The target is a UspA domain-containing protein from Actinomycetota: MNERQSVSSISRPILIAYDGSDFAKAAVREAADLFRGIRKAVVVTVFEPFASIPFFGAAGLPVEQKTAEELLHALRAGAERTAAEGCELARDGGLDAEPAVLEGTPVWEGIVNAAEEHDADLLVIGSRGLSGIKHVVLGSVAAAVAQHSRRSVLICHQR

The starting design is a 63-residue minibinder: MSEAERKYEEWYREAKRLLEELGIDVEPDESPISLFGYLPDDEDEDVVAWLVGENGPIPLRRR

Here is the predicted structure of the unmutated complex.
């Protein structure tokens, strides 16, 4: 009885935000543990446009438009590799997963928008990201996603 | 039964419903907690995740 209802109600994918951090890896593993054999997943990596990164955005003028496009291409390629890594980790855990990349700033808004784009009814995210600071309980990206998402958010603990 | 107890029972019922709809086979914690000011101490070894929906965060524990 529950299987028939569960299949009908969970045909939409889950969205897993992945930045390559140990926190994101733990979130992927938790999602795989919870959802393998049950739900499809999209593992998304959001990258920020070059101009919004503090070291380069402050200098704005030294970068020709062509060079800025080359740097953006490199950022996208890096994000593609990161998403592929997360997707392979999910698949290793038995989850039916596909990778995706999205350009967005701030990162939390990109994650929220990705869930809308893929019609995901659940976002899965680590409690902190690559810039996690020791003794910080909840990272700013995770907090903003939880605060702003209209979709349910699963925030995974790293142990 | 107090209003607080009635609100808690309603919350618990909705939490279980949401978990079932999402395919999460984990019981919700009996004590709701605020996520946006505080997360529980990292040393709480039983909490594996928090599910955040319209009715606030739901701590999830592996049994």
């Amino acid at each position: 009885m529950n299987e028939r209802q569960s299949v009908s109600s969970i045909s939409r994918p889950i969205l897993i935000a992945y930045d390559g951090s140990d926190f994101a890896k733990a979130a992927v593993r938790e999602a795989a543990d919870l959802f393998r054999g049950i739900r499809k997943a999209v593992v998304v990596t959001v990258f920020e446009p070059f101009a919004s990164i503090p070291f380069f955005g402050a200098a704005g003028l030294p970068v020709e438009q062509k060079t800025a496009e080359e740097l953006l291409h490199a950022l996208r390629a890096g994000a593609e590799r990161t998403a592929a890594e997360g997707c392979e980790l999910a698949r290793d855990g038995g989850l039916d997963a596909e990778p995706a990349v999205l350009e967005g700033t701030p990162v939390w808004e990109g994650i929220v928008n990705a869930a809308e784009e893929h019609d995901a009814d659940l976002l899965v995210i680590g409690s902190r990201g690559l810039s996690g600071i020791k003794h910080v309980v909840l990272g700013s990206v995770a907090a903003a996603v939880a605060q702003h998402s209209r979709r349910s958010v699963l925030i995974c603990h790293q142990r | 039964m107090s209003e607080a107890e009635r609100k808690y029972e309603e919350w618990y019922r909705e939490a279980k419903r949401l978990l079932e709809e999402l395919g999460i086979d984990v019981e919700p914690d009996e004590s709701p907690i605020s996520l946006f000011g505080y997360l529980p101490d990292d040393e709480d070894e039983d909490v594996v995740a928090w599910l955040v929906g319209e009715n606030g965060p739901i701590p999830l524990r592996r049994r």

All structures and binding changes here are computed predictions, not measurements.

The site centres on the target's strand from Val153 to His157, which pairs through backbone hydrogen bonds with the binder's second strand, Val48 to Val52. The binder's helix and loops cover nearby greasy side chains, including the target's Phe35, Leu122 and Leu138, while the binder's Arg62 forms salt bridges with the target's Glu30 and Asp33. Every mutation is made in the binder and compared with the running best, initially the starting design.

## Step 1: L51Q

After the L51Q mutation, does binding to the target go down?

Yes, it is predicted to go down. The binder's Leu51 sits in the pairing strand, against the target's Leu154. With glutamine there, no reliable pose emerges, perhaps because a polar amide suits this greasy neighbour poorly.

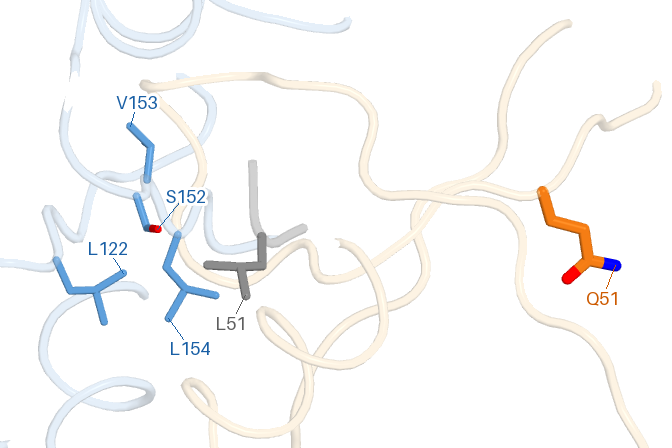
L51Q laid onto the earlier pose near the target's Leu122 and Leu154, with the old side chain gray, the new one orange and target residues blue. Throughout, dashed lines are the polar contacts of just the one model drawn; only those that persist from model to model count as bonds in the text.

## Step 2: E20T

Does E20T make the binder stick better?

No, predicted binding stays roughly where it was. Neither glutamate nor threonine at this helix position keeps a steady hold on the target, which may explain the indifference. Elsewhere, the binder's Val52 loses its contact with the target's Ala146 at no evident cost. The mutation is not kept.

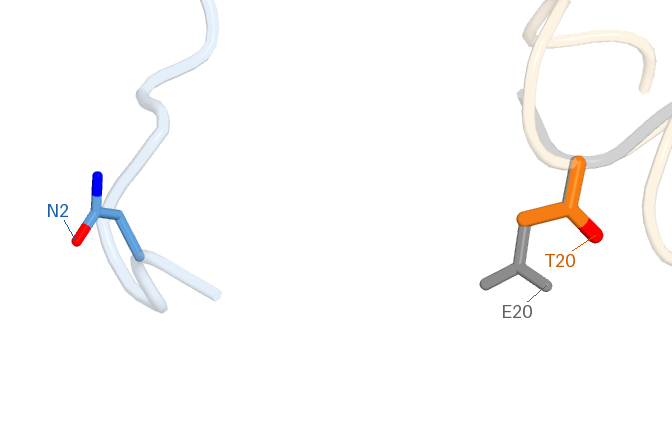
E20T with the target's Asn2.

## Step 3: F36E and D42P

What would you expect from F36E together with D42P?

Expect roughly unchanged binding. The binder's Phe36 rests on the target's Ala146 and Gln147, and glutamate gives up that contact. Further along the loop, Pro42 gains a backbone hydrogen bond to the target's His157, where Asp42 had no lasting contact. A loss and a gain may cancel, or both may matter little. Neither mutation is kept.

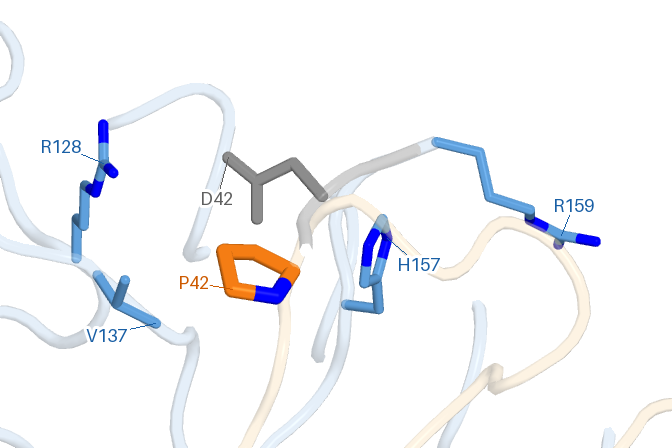
D42P with the target's Arg128, Val137, His157 and Arg159.

## Step 4: L22Y and V48Q

Does binding drop after L22Y and V48Q?

Yes, it is predicted to drop, and the binder's placement becomes uncertain. Its Leu22 normally lies against the target's Leu122, with a backbone hydrogen bond to Arg39. Its Val48 touches the target's Glu30 and pairs with His157. Both replacements add bulk and polarity, and valine favours a strand more than glutamine does, so either could be responsible.

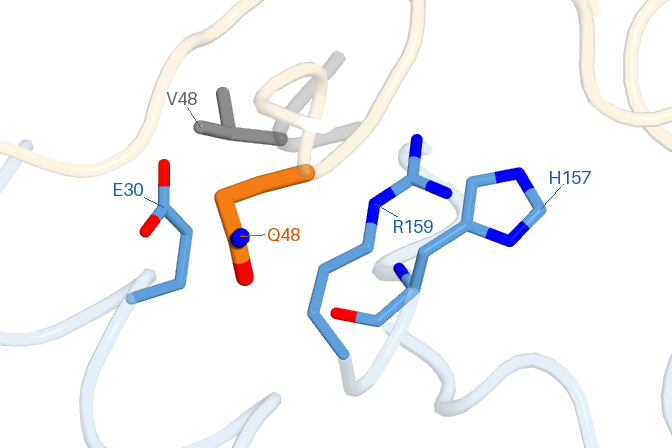
V48Q with the target's Glu30, His157 and Arg159.

## Step 5: L18Q and L22E

Do L18Q and L22E improve the binder's grip?

No, they make predicted binding worse, leaving no dependable pose. The binder's Leu18 only grazes the target's Ser152, while Leu22 covers the target's Leu122. Making both polar strips a greasy face from the helix, which could disturb the interface or the binder's own fold.

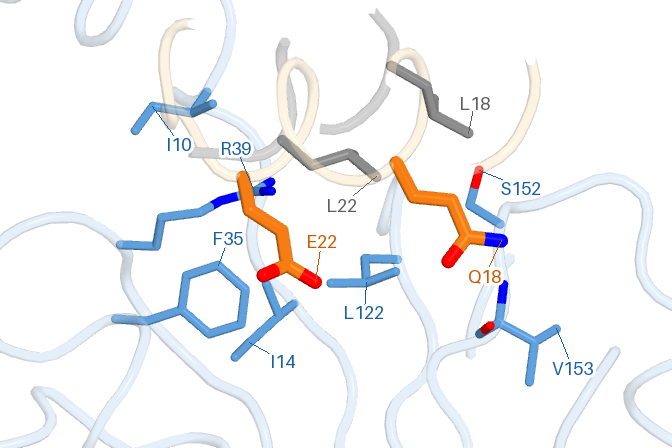
L18Q and L22E laid onto the earlier pose near the target's Phe35, Arg39, Leu122 and Ser152.

## Step 6: E20Q and L51I

What should happen if E20Q and L51I are applied?

Expect weaker binding, with no convincing pose. The binder's position 20 lies off the interface and tolerated threonine, so suspicion falls on L51I, though it is not tested alone. Isoleucine is as greasy as leucine but branches nearer the backbone, and may fit less well against the target's Leu154.

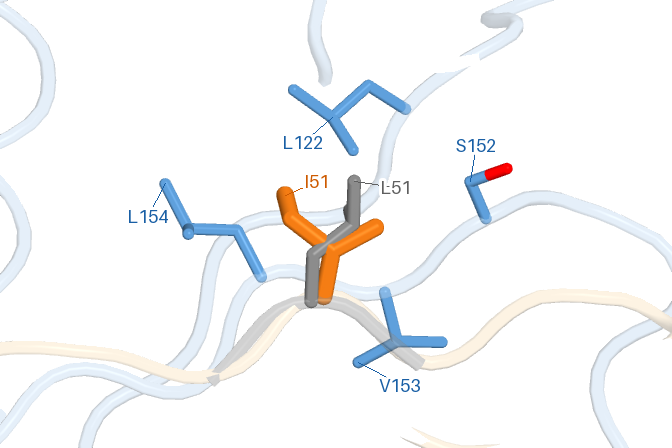
L51I with the target's Leu122, Ser152, Val153 and Leu154.

## Step 7: L22H

After the L22H mutation, does binding go down?

Yes, it is predicted to go down, and the binder finds no clear placement. This single mutation shows that the binder's position 22 matters in the starting pose. Histidine's polar ring is probably a poor substitute for leucine against the target's Leu122.

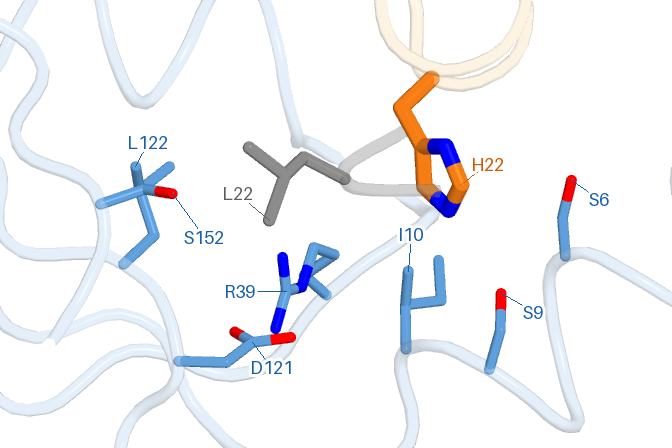
L22H laid onto the earlier pose near the target's Arg39, Asp121, Leu122 and Ser152.

## Step 8: E45K

Does E45K help the binder stick?

No, predicted binding holds about steady. Reversing a charge beside the target's Arg159 might seem costly, but glutamate and lysine both merely brush it from the binder's loop. The contact seems too glancing for charge to count, and the mutation is left behind.

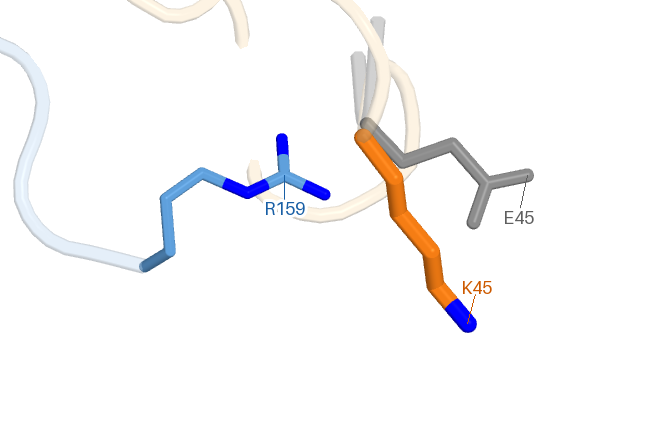
E45K with the target's Arg159.

## Step 9: L51F and R62N

What would you expect from L51F combined with R62N?

Expect weaker binding, without a trustworthy pose. Phenylalanine puts a bulky ring where the binder's Leu51 meets the target's Leu154. Asparagine, short and neutral, cannot reproduce Arg62's salt bridges with the target's Glu30 and Asp33. Either change could account for the decline.

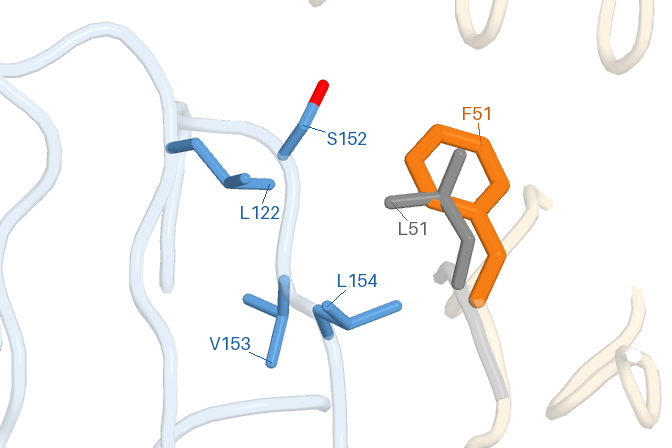
L51F with the target's Leu122, Ser152, Val153 and Leu154.

## Step 10: E21D and V48E

Does binding fall after E21D and V48E?

Yes, it is predicted to fall, and the pose becomes unreliable. The binder's Glu21 hardly reaches the target's Ser9, although aspartate is less suited to a helix. V48E brings a negative charge beside the target's Glu30, so repulsion is a plausible cause, but the pair leaves this unproven.

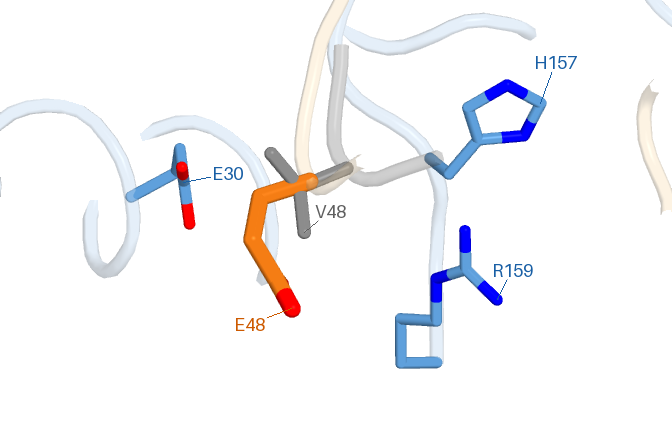
V48E with the target's Glu30, His157 and Arg159.

## Step 11: L22F and L39Q

Do L22F and L39Q make the binder stick better?

No, predicted binding stays roughly where it was. The binder's Phe22 keeps the contact with the target's Leu122 and extends to Asp121 and Ser152, though the hydrogen bond to Arg39 goes. In the loop, Gln39 gives up leucine's hold on the target's Val137 and Leu138, while the binder's Val52 gains contact with the target's Val153.

A nonpolar ring thus appears acceptable at position 22, and its added contacts may offset the loop's loss. The starting design remains the running best.

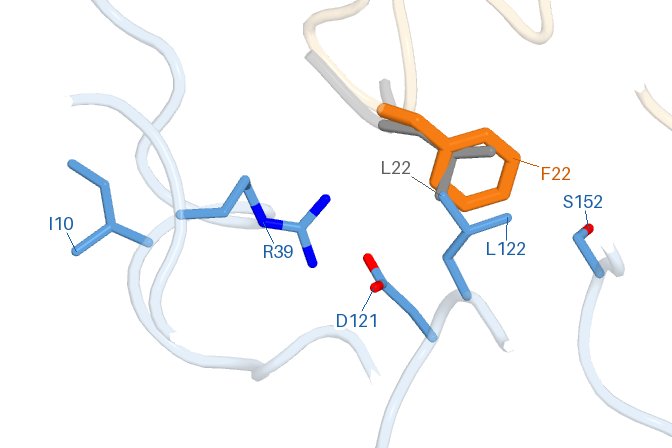
L22F with the target's Arg39, Asp121, Leu122 and Ser152.

## Step 12: L51R

What would you expect from L51R?

Expect weaker binding, with no settled pose. Arginine brings a long, charged side chain to the target's greasy Leu154. Together with the glutamine, isoleucine and phenylalanine variants, this suggests that the starting pose favours both leucine's nonpolar character and its shape.

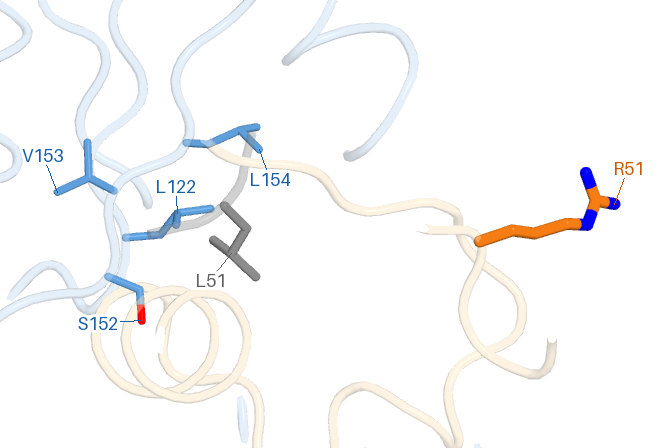
L51R laid onto the earlier pose near the target's Leu122, Val153 and Leu154.

## Step 13: D42A

After the D42A mutation, does binding go down?

No, predicted binding rises sharply instead, and this becomes the running best. Where the binder's Asp42 had no steady partner, alanine nestles against the target's Val136 and makes a backbone hydrogen bond to His157.

The pose shifts too. The binder's Gly37 now pairs its backbone with the target's Leu138, and the binder's Leu22 and Ile24 gain contacts with the target's Phe35 and Leu34, respectively. The binder's Leu51 and Val52 let go of the target's Leu154 and Ala146.

A small, uncharged side chain probably lets the loop settle onto the target. Proline also removed the charge and reached His157, but it made no steady contact with Val136 and came with F36E.

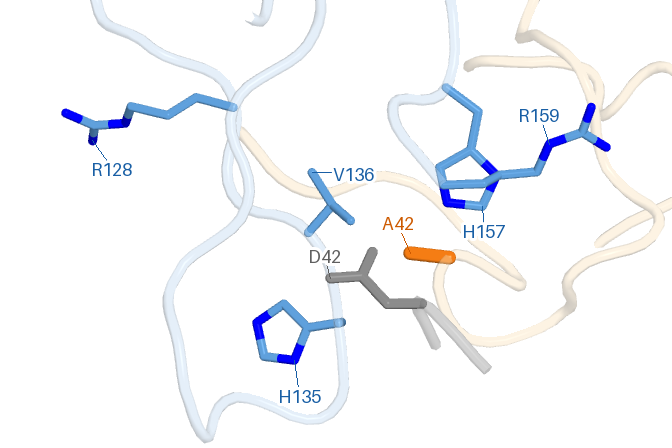
D42A with the target's His135, Val136, His157 and Arg159.

## Step 14: E27D and S34P

Do E27D and S34P tighten the binder's hold?

No, they make predicted binding far worse, and no reliable pose remains. Neither the binder's Glu27, in its first strand, nor Ser34, in a loop, steadily touches the target. The contacts do not explain the result, so an effect on the binder's own shape is only a guess.

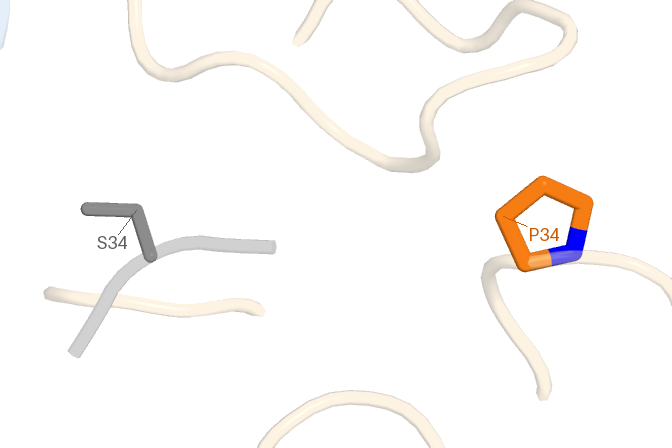
S34P laid onto the earlier pose, with no target residue near enough to draw.

## Step 15: A49V and W50V

What should happen with A49V and W50V together?

Expect much weaker binding, with the pose in doubt. The binder's Ala49 fits against the target's Leu154, while Trp50 pairs its backbone with Ile155 and spreads its ring over Ile155 and His157. Valine suits strands, but it may crowd the first position and underfill the second. Their separate effects are unknown.

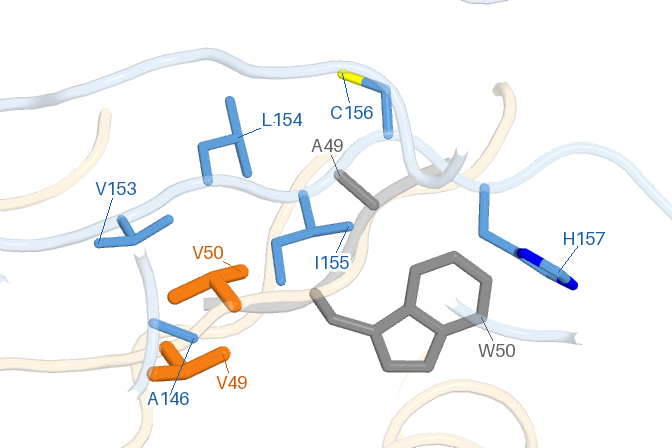
A49V and W50V with the target's Leu154, Ile155 and His157.

## Step 16: S34P and E54R

Does binding go down after S34P and E54R?

No, it is predicted to go up, and both mutations join D42A in the running best. Neither loop position holds the target before or after, so contacts offer no explanation. Proline may stiffen its loop, and arginine makes the acidic binder less negative, but neither can be credited alone. S34P also appeared in step 14, which hints that E27D, or that particular combination, caused the earlier loss.

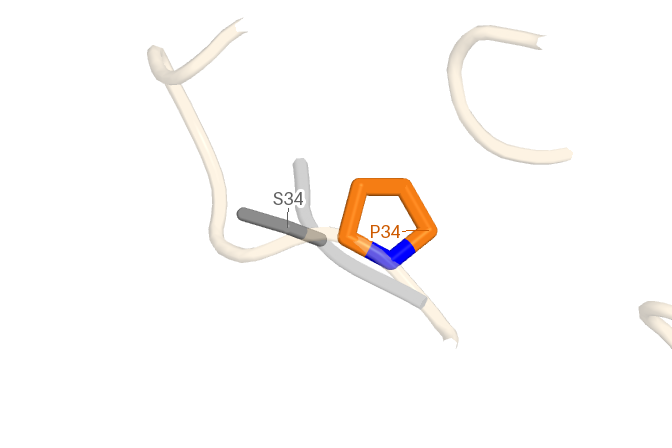
S34P, with no target residue close enough to show.

## Step 17: P40F

Does P40F make the binder stick better?

No, it makes predicted binding far worse. Unlike proline, the binder's Phe40 reaches the target's Ser127, Val136 and Leu138. However, its neighbours Gly37 and Leu39 lose their backbone hydrogen bonds with the target's Leu138 and Val136. The binder's Ile24 also leaves the target's Leu34, while Leu22 picks up the target's Arg39, Asp121 and Leu122.

The ring may wedge the loop away, or proline may be needed to shape it. Either way, the new contacts do not appear to repay the lost backbone pairing.

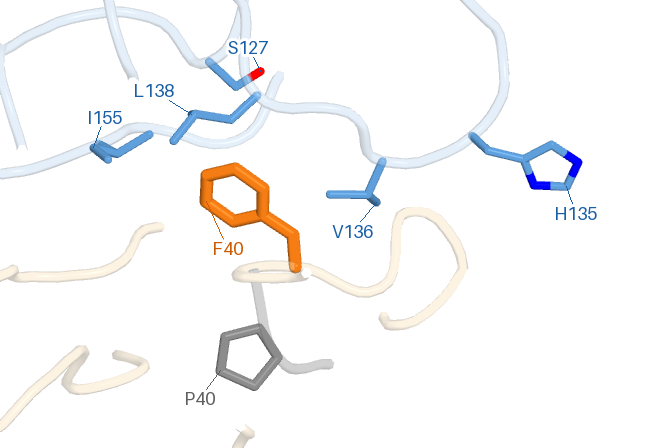
P40F with the target's Ser127, Val136 and Leu138.

## Step 18: L22W and V48R

What would you expect from L22W with V48R?

Expect weaker binding. The binder's Trp22 rests on the target's Leu122, where leucine had been on Phe35. Arg48 keeps the pairing with the target's His157, touches Leu34 and forms salt bridges with Glu30 and Asp33. The binder's Leu51 regains the target's Leu154, but its Arg62 loses the bridge to Glu30.

The arginines may compete for the same acidic patch, or tryptophan may be too bulky. This pair cannot separate those possibilities.

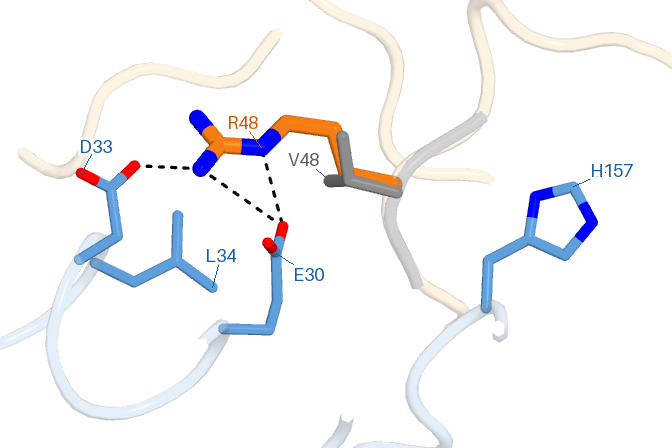
V48R with the target's Glu30, Asp33, Leu34 and His157.

## Step 19: L39M

After the L39M mutation, does binding go down?

Yes, it is predicted to fall steeply. The binder's Leu39 fits among the target's Val136, Leu138 and Ile155 and pairs its backbone with Val136. Methionine only skims Leu138 and Ala146. The binder's Gly37, Phe36 and Ile24 also lose their respective holds on the target's Leu138, Gln147 and Leu34, although Leu22 gains the target's Leu122.

Leucine's branched shape seems to anchor the loop in a way that flexible methionine cannot. Glutamine was tolerated here alongside L22F, but that was before D42A shifted the pose.

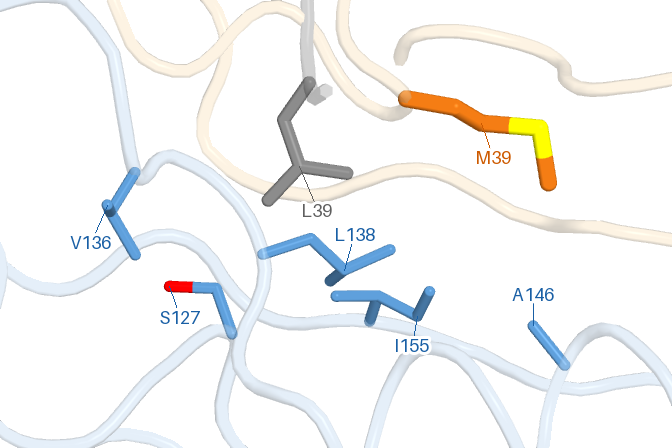
L39M with the target's Val136, Leu138, Ala146 and Ile155.

## What the predictions favour

The best design overall carries S34P, D42A and E54R. It has a confidently modelled interface and is predicted to bind far better than the start: MSEAERKYEEWYREAKRLLEELGIDVEPDESPIPLFGYLPDAEDEDVVAWLVGRNGPIPLRRR

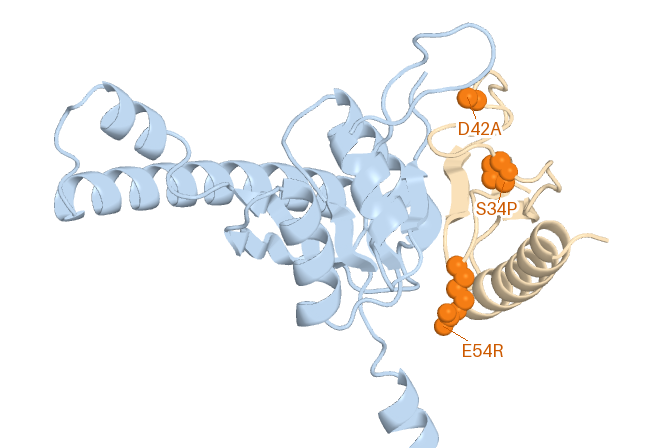
The final complex, with the target pale blue, the binder pale orange and side chains that differ from the start as orange spheres.

The predictions favour a binder that grips with both a strand and a loop. The strand pairs with the target's Val153, Ile155 and His157, and does best with compact Val48, small Ala49 and broad Trp50. Leucine is preferred at position 51 in the starting pose, although its contact with the target's Leu154 later disappears.

The loop lies along the target's His135 to Leu138. It favours small, uncharged alanine at position 42, branched leucine at 39 and proline at 40, with Gly37 and Leu39 supplying backbone hydrogen bonds. At the edges, the binder's nonpolar Leu22 and Ile24 cover the target's Phe35, and its Arg62 meets the target's Glu30 and Asp33. Pro34 and Arg54 are supported only as a pair.

The predictions argue against polar side chains at the binder's positions 22 and 51 and, less firmly, against long polar or charged ones at 48. They also discourage swaps that loosen the loop's backbone pairing, even when the new side chain is greasy or touches more of the target.